A binder at this site had to accommodate a lysine-rich loop next to a β-strand bearing aromatic and aliphatic side chains, so charges, backbone polar groups and hydrophobic surface all lay close together. The target was the S4 RNA-binding domain of Enterococcus faecalis tyrosine--tRNA ligase 1, and the binder was an antibody Fv.

Target sequence: KNIVDWLVDTEIEPSKRQAREDVSGGAISINGDRVTDLDFAVDPTQHFDGKFVVVRKGKKNYFLAKV

Starting design: VH: EVQLVESGGGLVQPGGSLRLSCAASGFNMDNHEMNWVRQAPGKGLEWVGEIIKILGLVTTHYAESVKGRFTISRDDSKNSLYLQMNSLKTEDTAVYYCARDHINIWPWANPDRPFSPWGQGTTVTVSS VL: DIVMTQTPLSLSVTPGQPASISCKSSQSLLDPLGTNILNWVLQKPGQSPQRLIYEASNRASGVPDRFSGSGSGTDFTLKISRVEAEDVGVYYCMQDVDPNTFGQGTKLEIK

This is the structural model for those sequences.
């Protein structure tokens, strides 16, 4: 699933517009990797036995998205 | 009784290397932001770098003035933080502090009133 | 890097009187959640630094209520409503957006 849609579906971002701004601005990391590509596909099976995705939003906030 | 204790400071010549340690007690360093901050004699505070570990994912960031020369690491079996300093310069002369800062982890842990302790510091002198 | 500018750089205050310290940042300190990631840190003479205020306006554990922080975006203020002798030291603002930077410090002395 596309990172913008995924961030909204998981409620980490309130809207697609905000998600695009945060991704393109470099505020989002997925499982420790910064992602700026708006077409990035989130694969929740890559880490943590497919049970979690760890999202960093800015410097101080981490979101544990349960799969 | 959360404590941070730095050690490993000393006198070293320019171009030399030194490793500082920070022993943490009273808490697990996981899910915290651990920082190195320094203070040159008679000067203000300067952030050196940070290390954060969440669910085994480790990230580090460094001040531009130390990138490529300093490395922050941790040893979980000793609950300890390290600062490896290479290619030392006279401007690296300072008291070095380790410090804990909070982060927010949703929905798991959002500390209500975070406590952010600092160690007492260890002195590094880089001089010919 | 985000430049943090404090004014004044030194301050001499009669005990019992208020004190105010300004901190201005070269960029907004709002994070993606709308939180101002600005700290105030005090270093008393001969001691390690201690955090007074986090997120611009929240007092850290054990900090007296005579300390208050305010401001948003690029302009922040630390106020001490009634200065006491134990408040002597150097006050720093620090942004934690990335990378961390400190202001130059404001030395508070008792007149």
């Amino acid at each position: 699933k596309n990172i913008v849609d995924w961030l909204v579906d998981t409620e980490i971002e309130p809207s697609k517009r905000q998600a695009r701004e945060d991704v393109s601005g470099g505020a989002i990391s997925i499982n420790g990797d910064r992602v700026t590509d708006l077409d990035f596909a989130v694969d929740p099976t890559q880490h943590f036995d497919g049970k979690f995705v760890v999202v960093r939003k800015g410097k101080k906030n981490y979101f544990l998205a349960k799969v | 009784e959360v404590q941070l204790v730095e050690s490993g400071g000393g006198l070293v010549q320019p171009g030399g290397s030194l490793r500082l340690s920070c022993a943490a007690s009273g808490f697990n360093m996981d899910n915290h932001e651990m920082n190195w901050v320094r203070q040159a004699p008679g000067k203000g505070l300067e952030w050196v770098g940070e290390i954060i570990k969440i669910l085994g994912l480790v990230t580090t960031h460094y001040a531009e003035s130390v990138k490529g020369r300093f490395t922050i690491s941790r040893d979980d079996s000793k609950n300890s933080l390290y600062l490896q300093m290479n290619s030392l310069k006279t401007e690296d002369t300072a008291v070095y502090y380790c410090a804990r800062d909070h982060i927010n982890i949703w929905p798991w842990a959002n500390p209500d009133r975070p406590f952010s302790p600092w160690g007492q510091g260890t002195t590094v002198t880089v001089s010919s | 890097d985000i430049v943090m500018t404090q004014t004044p750089l030194s301050l001499s205050v009669t005990p019992g009187q208020p004190a105010s310290i300004s901190c201005k940042s070269s960029q907004s300190l709002l994070d993606p959640l709308g939180t101002n990631i600005l700290n105030w840190v005090l270093q008393k003479p001969g001691q390690s630094p201690q955090r007074l205020i986090y997120e611009a306006s929240n007092r850290a554990s054990g900090v007296p209520d005579r300390f208050s922080g305010s401001g948003s975006g690029t302009d922040f203020t630390l106020k001490i409503s009634r200065v006491e002798a134990e408040d002597v030291g150097v006050y720093y603002c620090m942004q934690d957006v990335d990378p961390n930077t400190f202001g130059q410090g404001t030395k508070l002395e008792i007149k």

All structures and binding changes came from computational prediction, and none was measured. HC and LC mark the binder's heavy and light chains, each numbered sequentially.

In the starting model, HC Glu33, Glu50 and Asp101 and LC Asp96 surrounded target Lys59 and Lys60. CDR-H3 paired with the target backbone from Lys60 to Leu64, while CDR-H2 rested against target Phe48, Val54 and Tyr62. Each mutant was made from, and compared with, the best design so far, called the incumbent.

## HC Glu33 to Asp

HC Glu33 to Asp was predicted to reduce affinity sharply compared with the starting design. The glutamate had formed salt bridges with target Lys59 and Lys60, whereas the mutant could not be placed reliably on the target. Keeping the charge on a shorter side chain was apparently not enough.

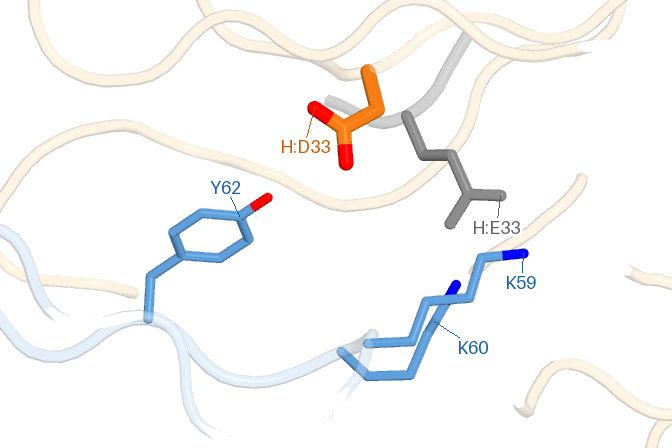
HC Glu33 (gray) to Asp (orange), overlaid on the earlier pose, with target Lys59, Lys60 and Tyr62 in blue. Only one of the repeated predictions is pictured each time, with dashes for its possible hydrogen bonds; some don't hold up in repeat predictions, and the text doesn't count them.

## HC Ile54 to Leu and Leu55 to Tyr

For HC Ile54 to Leu with Leu55 to Tyr, the computed call was worse. HC residue 54 still lay against target Tyr62, but residue 55 exchanged target Phe48 for Phe52 and Leu64. Elsewhere, HC Ile105 lost target Leu64, and target Lys59 lost its salt bridge to HC Glu33 and its packing against LC Asp96. Neither mutation could be blamed alone.

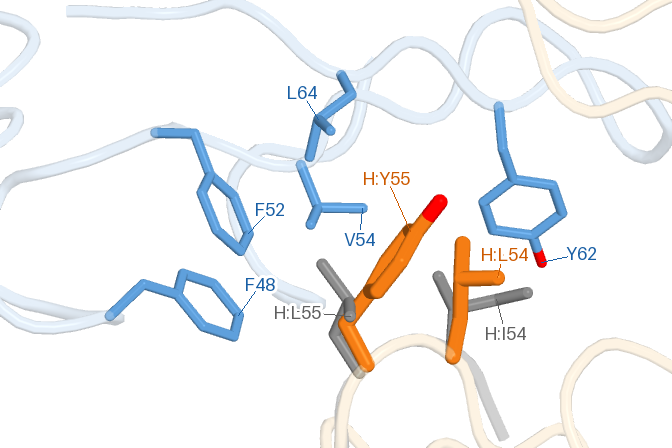
HC Ile54 to Leu and Leu55 to Tyr, with target Phe48, Phe52, Val54, Tyr62 and Leu64.

## HC Ile103 to Met

The HC Ile103 to Met mutant was predicted to engage the target far less strongly than the incumbent did. Isoleucine had nestled against target Lys60 and Tyr62, and with methionine no dependable binding mode emerged. A compact, branched shape may have mattered more than hydrophobicity alone.

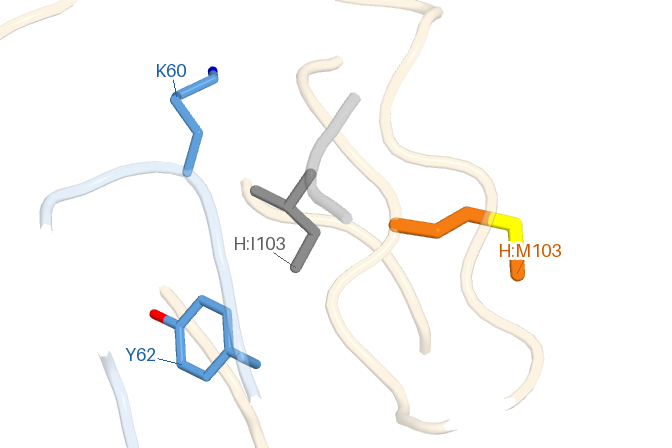
HC Ile103 to Met, overlaid on the earlier pose, with target Lys60 and Tyr62.

## HC Ile52 to Glu

In silico, the affinity of the HC Ile52 to Glu mutant declined steeply. Isoleucine had leaned on target Tyr62, and the mutant's placement was uncertain. Stripping water from a carboxylate beside that ring was probably costly.

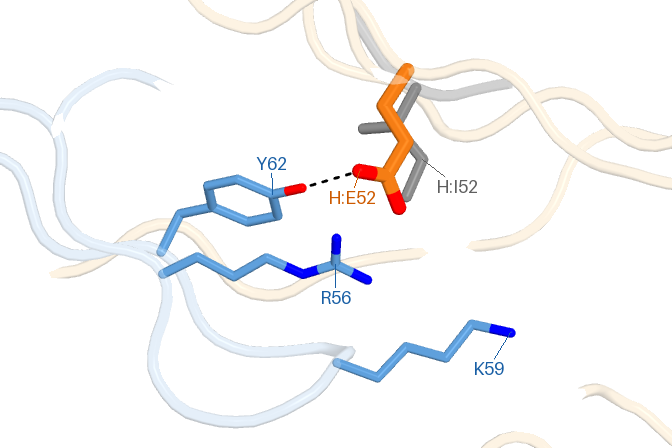
HC Ile52 to Glu, with target Arg56, Lys59 and Tyr62.

## HC Gly56 to Ser

In the modelled complex, the HC Gly56 to Ser mutant bound more favorably and became the incumbent. Glycine had made no consistent contact, serine only grazed target Phe48, and HC Trp106 lost its hydrogen bond to target Asn61. These contacts did not explain the gain.

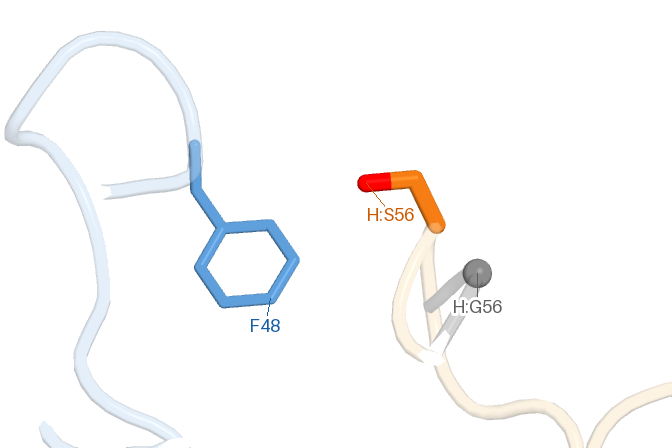
HC Gly56 to Ser, with target Phe48.

## HC Leu55 to Met and Ile103 to Trp

HC Leu55 to Met with Ile103 to Trp was predicted to reduce affinity greatly. In the incumbent, the leucine touched target Phe48 and Phe52, and the isoleucine target Lys60 and Tyr62; the mutant had no trustworthy pose. The earlier methionine result made HC position 103 the likelier cause, though the effects were not separated.

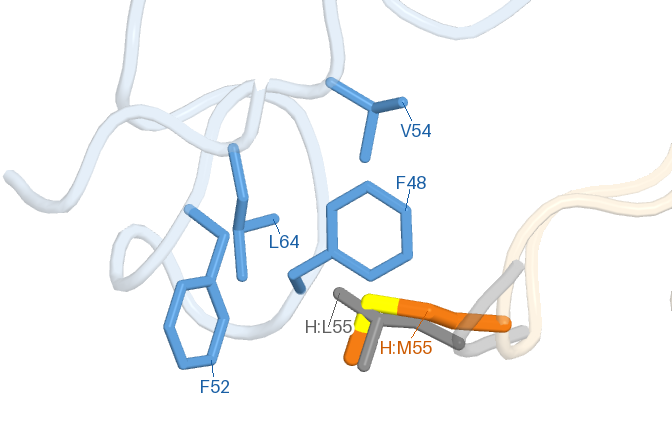
HC Leu55 to Met, with target Phe48, Phe52, Val54 and Leu64.

## HC Glu33 to Leu

For HC Glu33 to Leu, the predicted call was better, and the mutation was carried forward. A salt bridge to target Lys60 gave way to a glancing contact with target Lys59. Since aspartate had fared badly and leucine well, this position seemed not to need an acid, perhaps because other carboxylates already served the lysines.

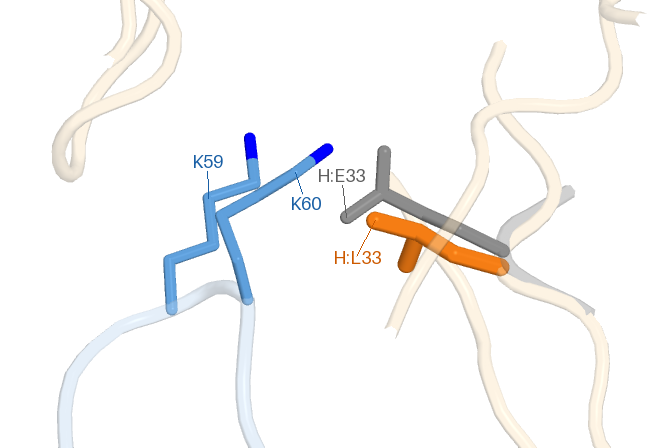
HC Glu33 to Leu, with target Lys59 and Lys60.

## HC Trp106 to Gly

As modelled, the HC Trp106 to Gly mutant engaged the target much less strongly than the incumbent did. Glycine kept the backbone hydrogen bond with target Tyr62 but lost that with Leu64, along with the packing against Phe63. Removing the indole probably also loosened the paired backbone.

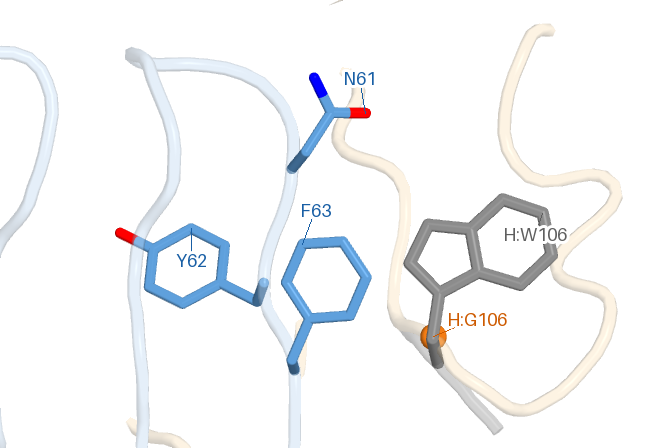
HC Trp106 to Gly, with target Asn61, Tyr62 and Phe63.

## HC Ser56 to Tyr and Asn104 to Tyr

With HC Ser56 to Tyr and Asn104 to Tyr, computed affinity improved, giving a new incumbent. HC Tyr56, like serine, merely brushed target Phe48. HC Tyr104 kept the backbone bonds to target Lys60 and Tyr62, and traded a hydrogen bond to Asn61 for packing against Lys60 and Asn61.

Nearby hydrogen bonds changed partners: target Asn61 switched from LC Asp31 to HC Trp106, and target Lys59 from LC Asn100 to a backbone bond with LC Asp98. HC Leu57 also lost contact with target Gly32. The added packing plausibly helped, but neither mutation was tested alone.

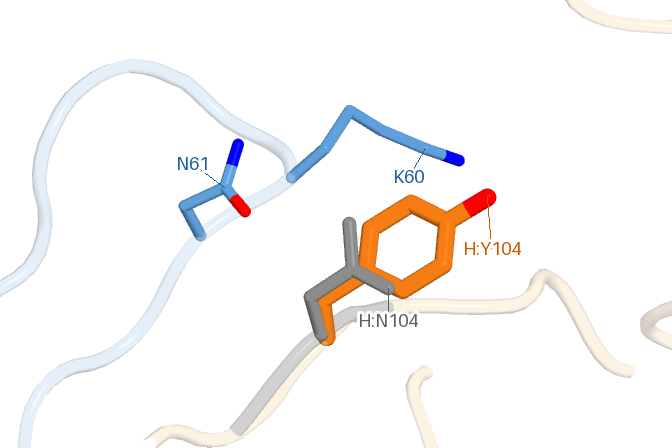
HC Asn104 to Tyr, with target Lys60 and Asn61.

## HC Trp108 to Tyr

In the predicted complex, the HC Trp108 to Tyr mutant bound about as favorably as the incumbent, which was retained. Either ring rested on target Leu64, suggesting that the smaller aromatic sufficed.

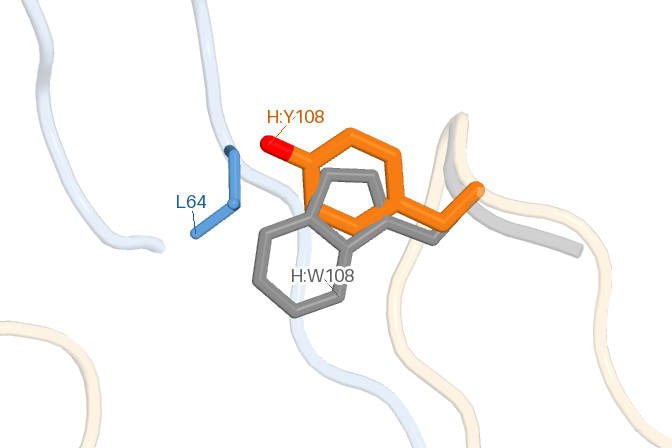
HC Trp108 to Tyr, with target Leu64.

## HC Trp106 to Gly alongside Tyr56 and Tyr104

HC Trp106 to Gly, repeated on the newer incumbent, was predicted to reduce affinity severely. Packing against target Phe63 and the backbone bond to Leu64 vanished again, as did the hydrogen bond to Asn61. The added tyrosines evidently could not compensate.

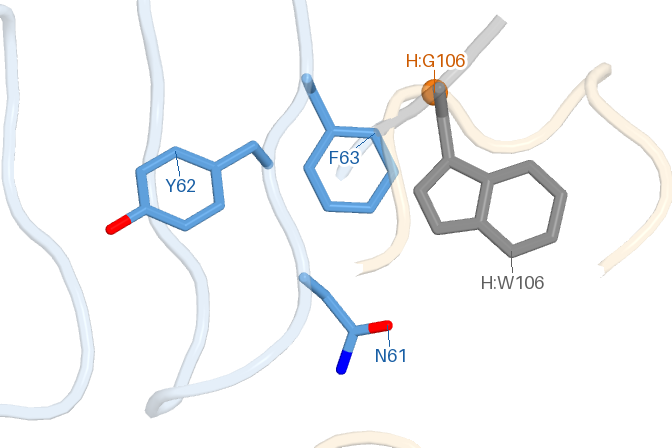
HC Trp106 to Gly, with target Asn61, Tyr62 and Phe63.

## HC Ile52 to Leu

For HC Ile52 to Leu, the computed call was no real difference, so isoleucine stayed. Both side chains lay against target Tyr62. Together with the glutamate result, this suggested a need for hydrophobicity with some latitude in shape.

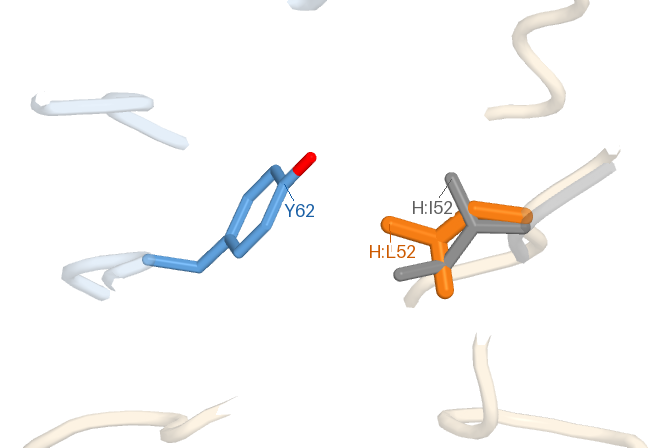
HC Ile52 to Leu, with target Tyr62.

## HC Leu55 to Pro and His102 to Ile

The mutant combining HC Leu55 to Pro and His102 to Ile was predicted to engage the target less strongly than the incumbent did. Proline gave up target Phe48 and only skimmed Val54 and Leu64. Isoleucine kept the backbone hydrogen bond to target Lys60 but lost histidine's packing against it. Either loss might have outweighed the gains, which included HC Tyr56 touching target Phe52 and a salt bridge from LC Asp98 to target Arg34.

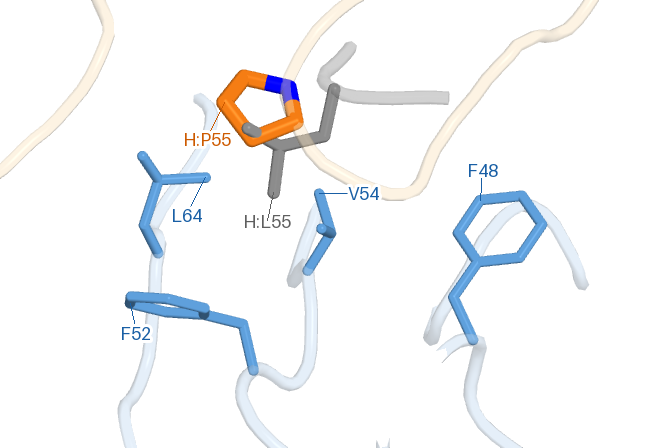
HC Leu55 to Pro, with target Phe48, Phe52, Val54 and Leu64.

## HC Tyr104 to Arg

In silico, the affinity of the HC Tyr104 to Arg mutant declined relative to the incumbent. Backbone pairing survived, but the packing against target Lys60 and Asn61 disappeared, as did HC His102's packing on that lysine and HC Trp106's bond to that asparagine. This supported a role for the ring, although a positive charge near the target lysines may also have hurt.

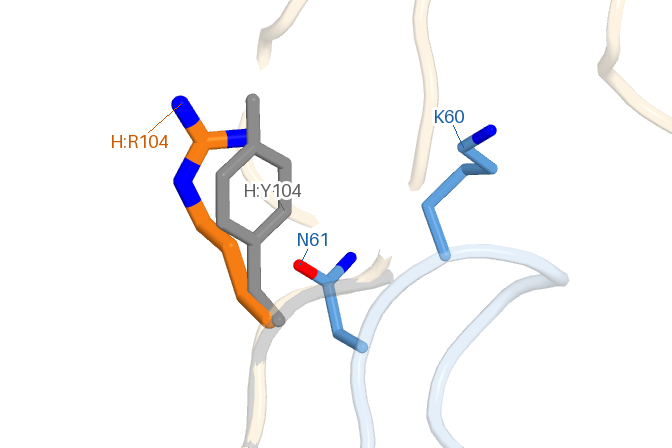
HC Tyr104 to Arg, with target Lys60 and Asn61.

## HC Ile103 to Tyr

In the modelled complex, the HC Ile103 to Tyr mutant bound far less favorably than the incumbent. Tyrosine still touched target Lys60 and Tyr62, so those contacts did not account for the drop. A close fit for isoleucine would be consistent with every substitution tried here.

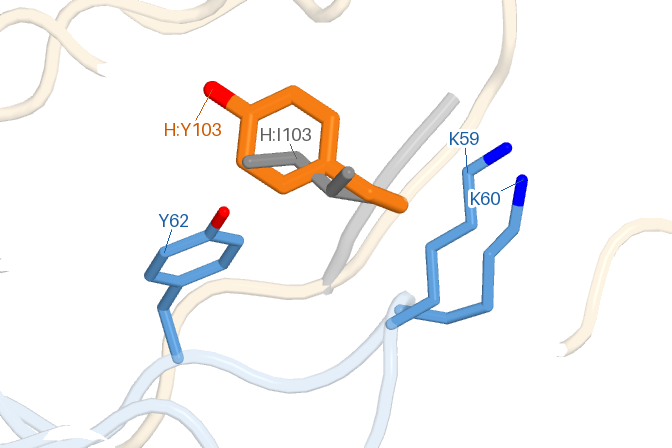
HC Ile103 to Tyr, with target Lys59, Lys60 and Tyr62.

## LC Asp96 to Tyr

LC Asp96 to Tyr was predicted to reduce affinity greatly compared with the incumbent. Tyrosine preserved the packing against target Lys59 and Lys60 but not the salt bridges, and LC Arg51 now lay close to target Lys60. Lost charge pairing and added repulsion were the likely causes.

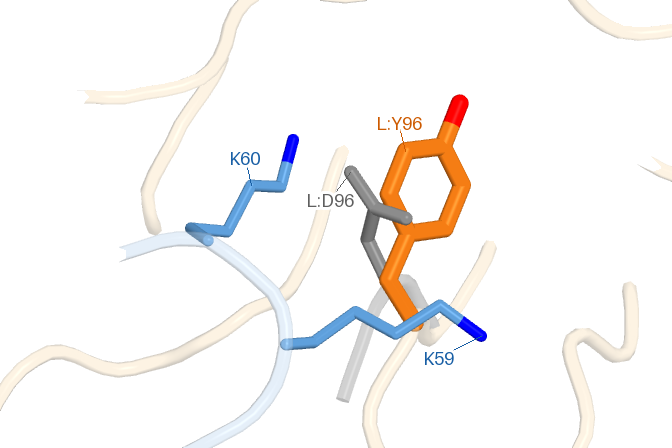
LC Asp96 to Tyr, with target Lys59 and Lys60.

## The final design and the target's preferences

The best design overall carried HC Glu33 to Leu, Gly56 to Tyr (by way of Ser) and Asn104 to Tyr. Its predicted binding was far better than the starting design's, and its interface was modelled with moderate confidence.

Final sequence: VH: EVQLVESGGGLVQPGGSLRLSCAASGFNMDNHLMNWVRQAPGKGLEWVGEIIKILYLVTTHYAESVKGRFTISRDDSKNSLYLQMNSLKTEDTAVYYCARDHIYIWPWANPDRPFSPWGQGTTVTVSS VL: DIVMTQTPLSLSVTPGQPASISCKSSQSLLDPLGTNILNWVLQKPGQSPQRLIYEASNRASGVPDRFSGSGSGTDFTLKISRVEAEDVGVYYCMQDVDPNTFGQGTKLEIK

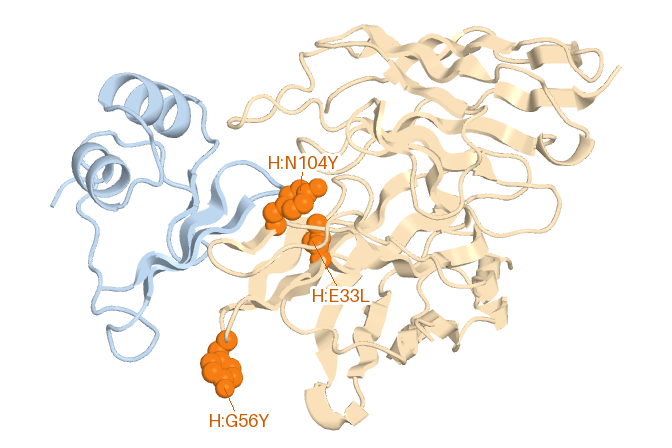
The final complex, with the target pale blue, the binder pale orange and side chains that differ from the start as orange spheres.

The predictions favored a CDR-H3 that paired with the target backbone from Lys60 to Leu64 and packed against its side chains: isoleucine at HC 103, tyrosine at HC 104, tryptophan at HC 106, and either tryptophan or tyrosine at HC 108. In CDR-H2 they favored isoleucine or leucine at HC 52 against target Tyr62. Support for HC Ile54, Leu55 and Tyr56 was less direct, since it came from paired mutations.

Around target Lys59 and Lys60, the preference for charge depended on position. The models favored an acid at LC 96 but leucine at HC 33, while HC Glu50 and Asp101 formed salt bridges that were never tested by mutation. The changes to avoid, on these predictions, were aspartate at HC 33, glutamate at HC 52, longer or aromatic side chains at HC 103, arginine at HC 104, glycine at HC 106 and loss of the LC 96 carboxylate.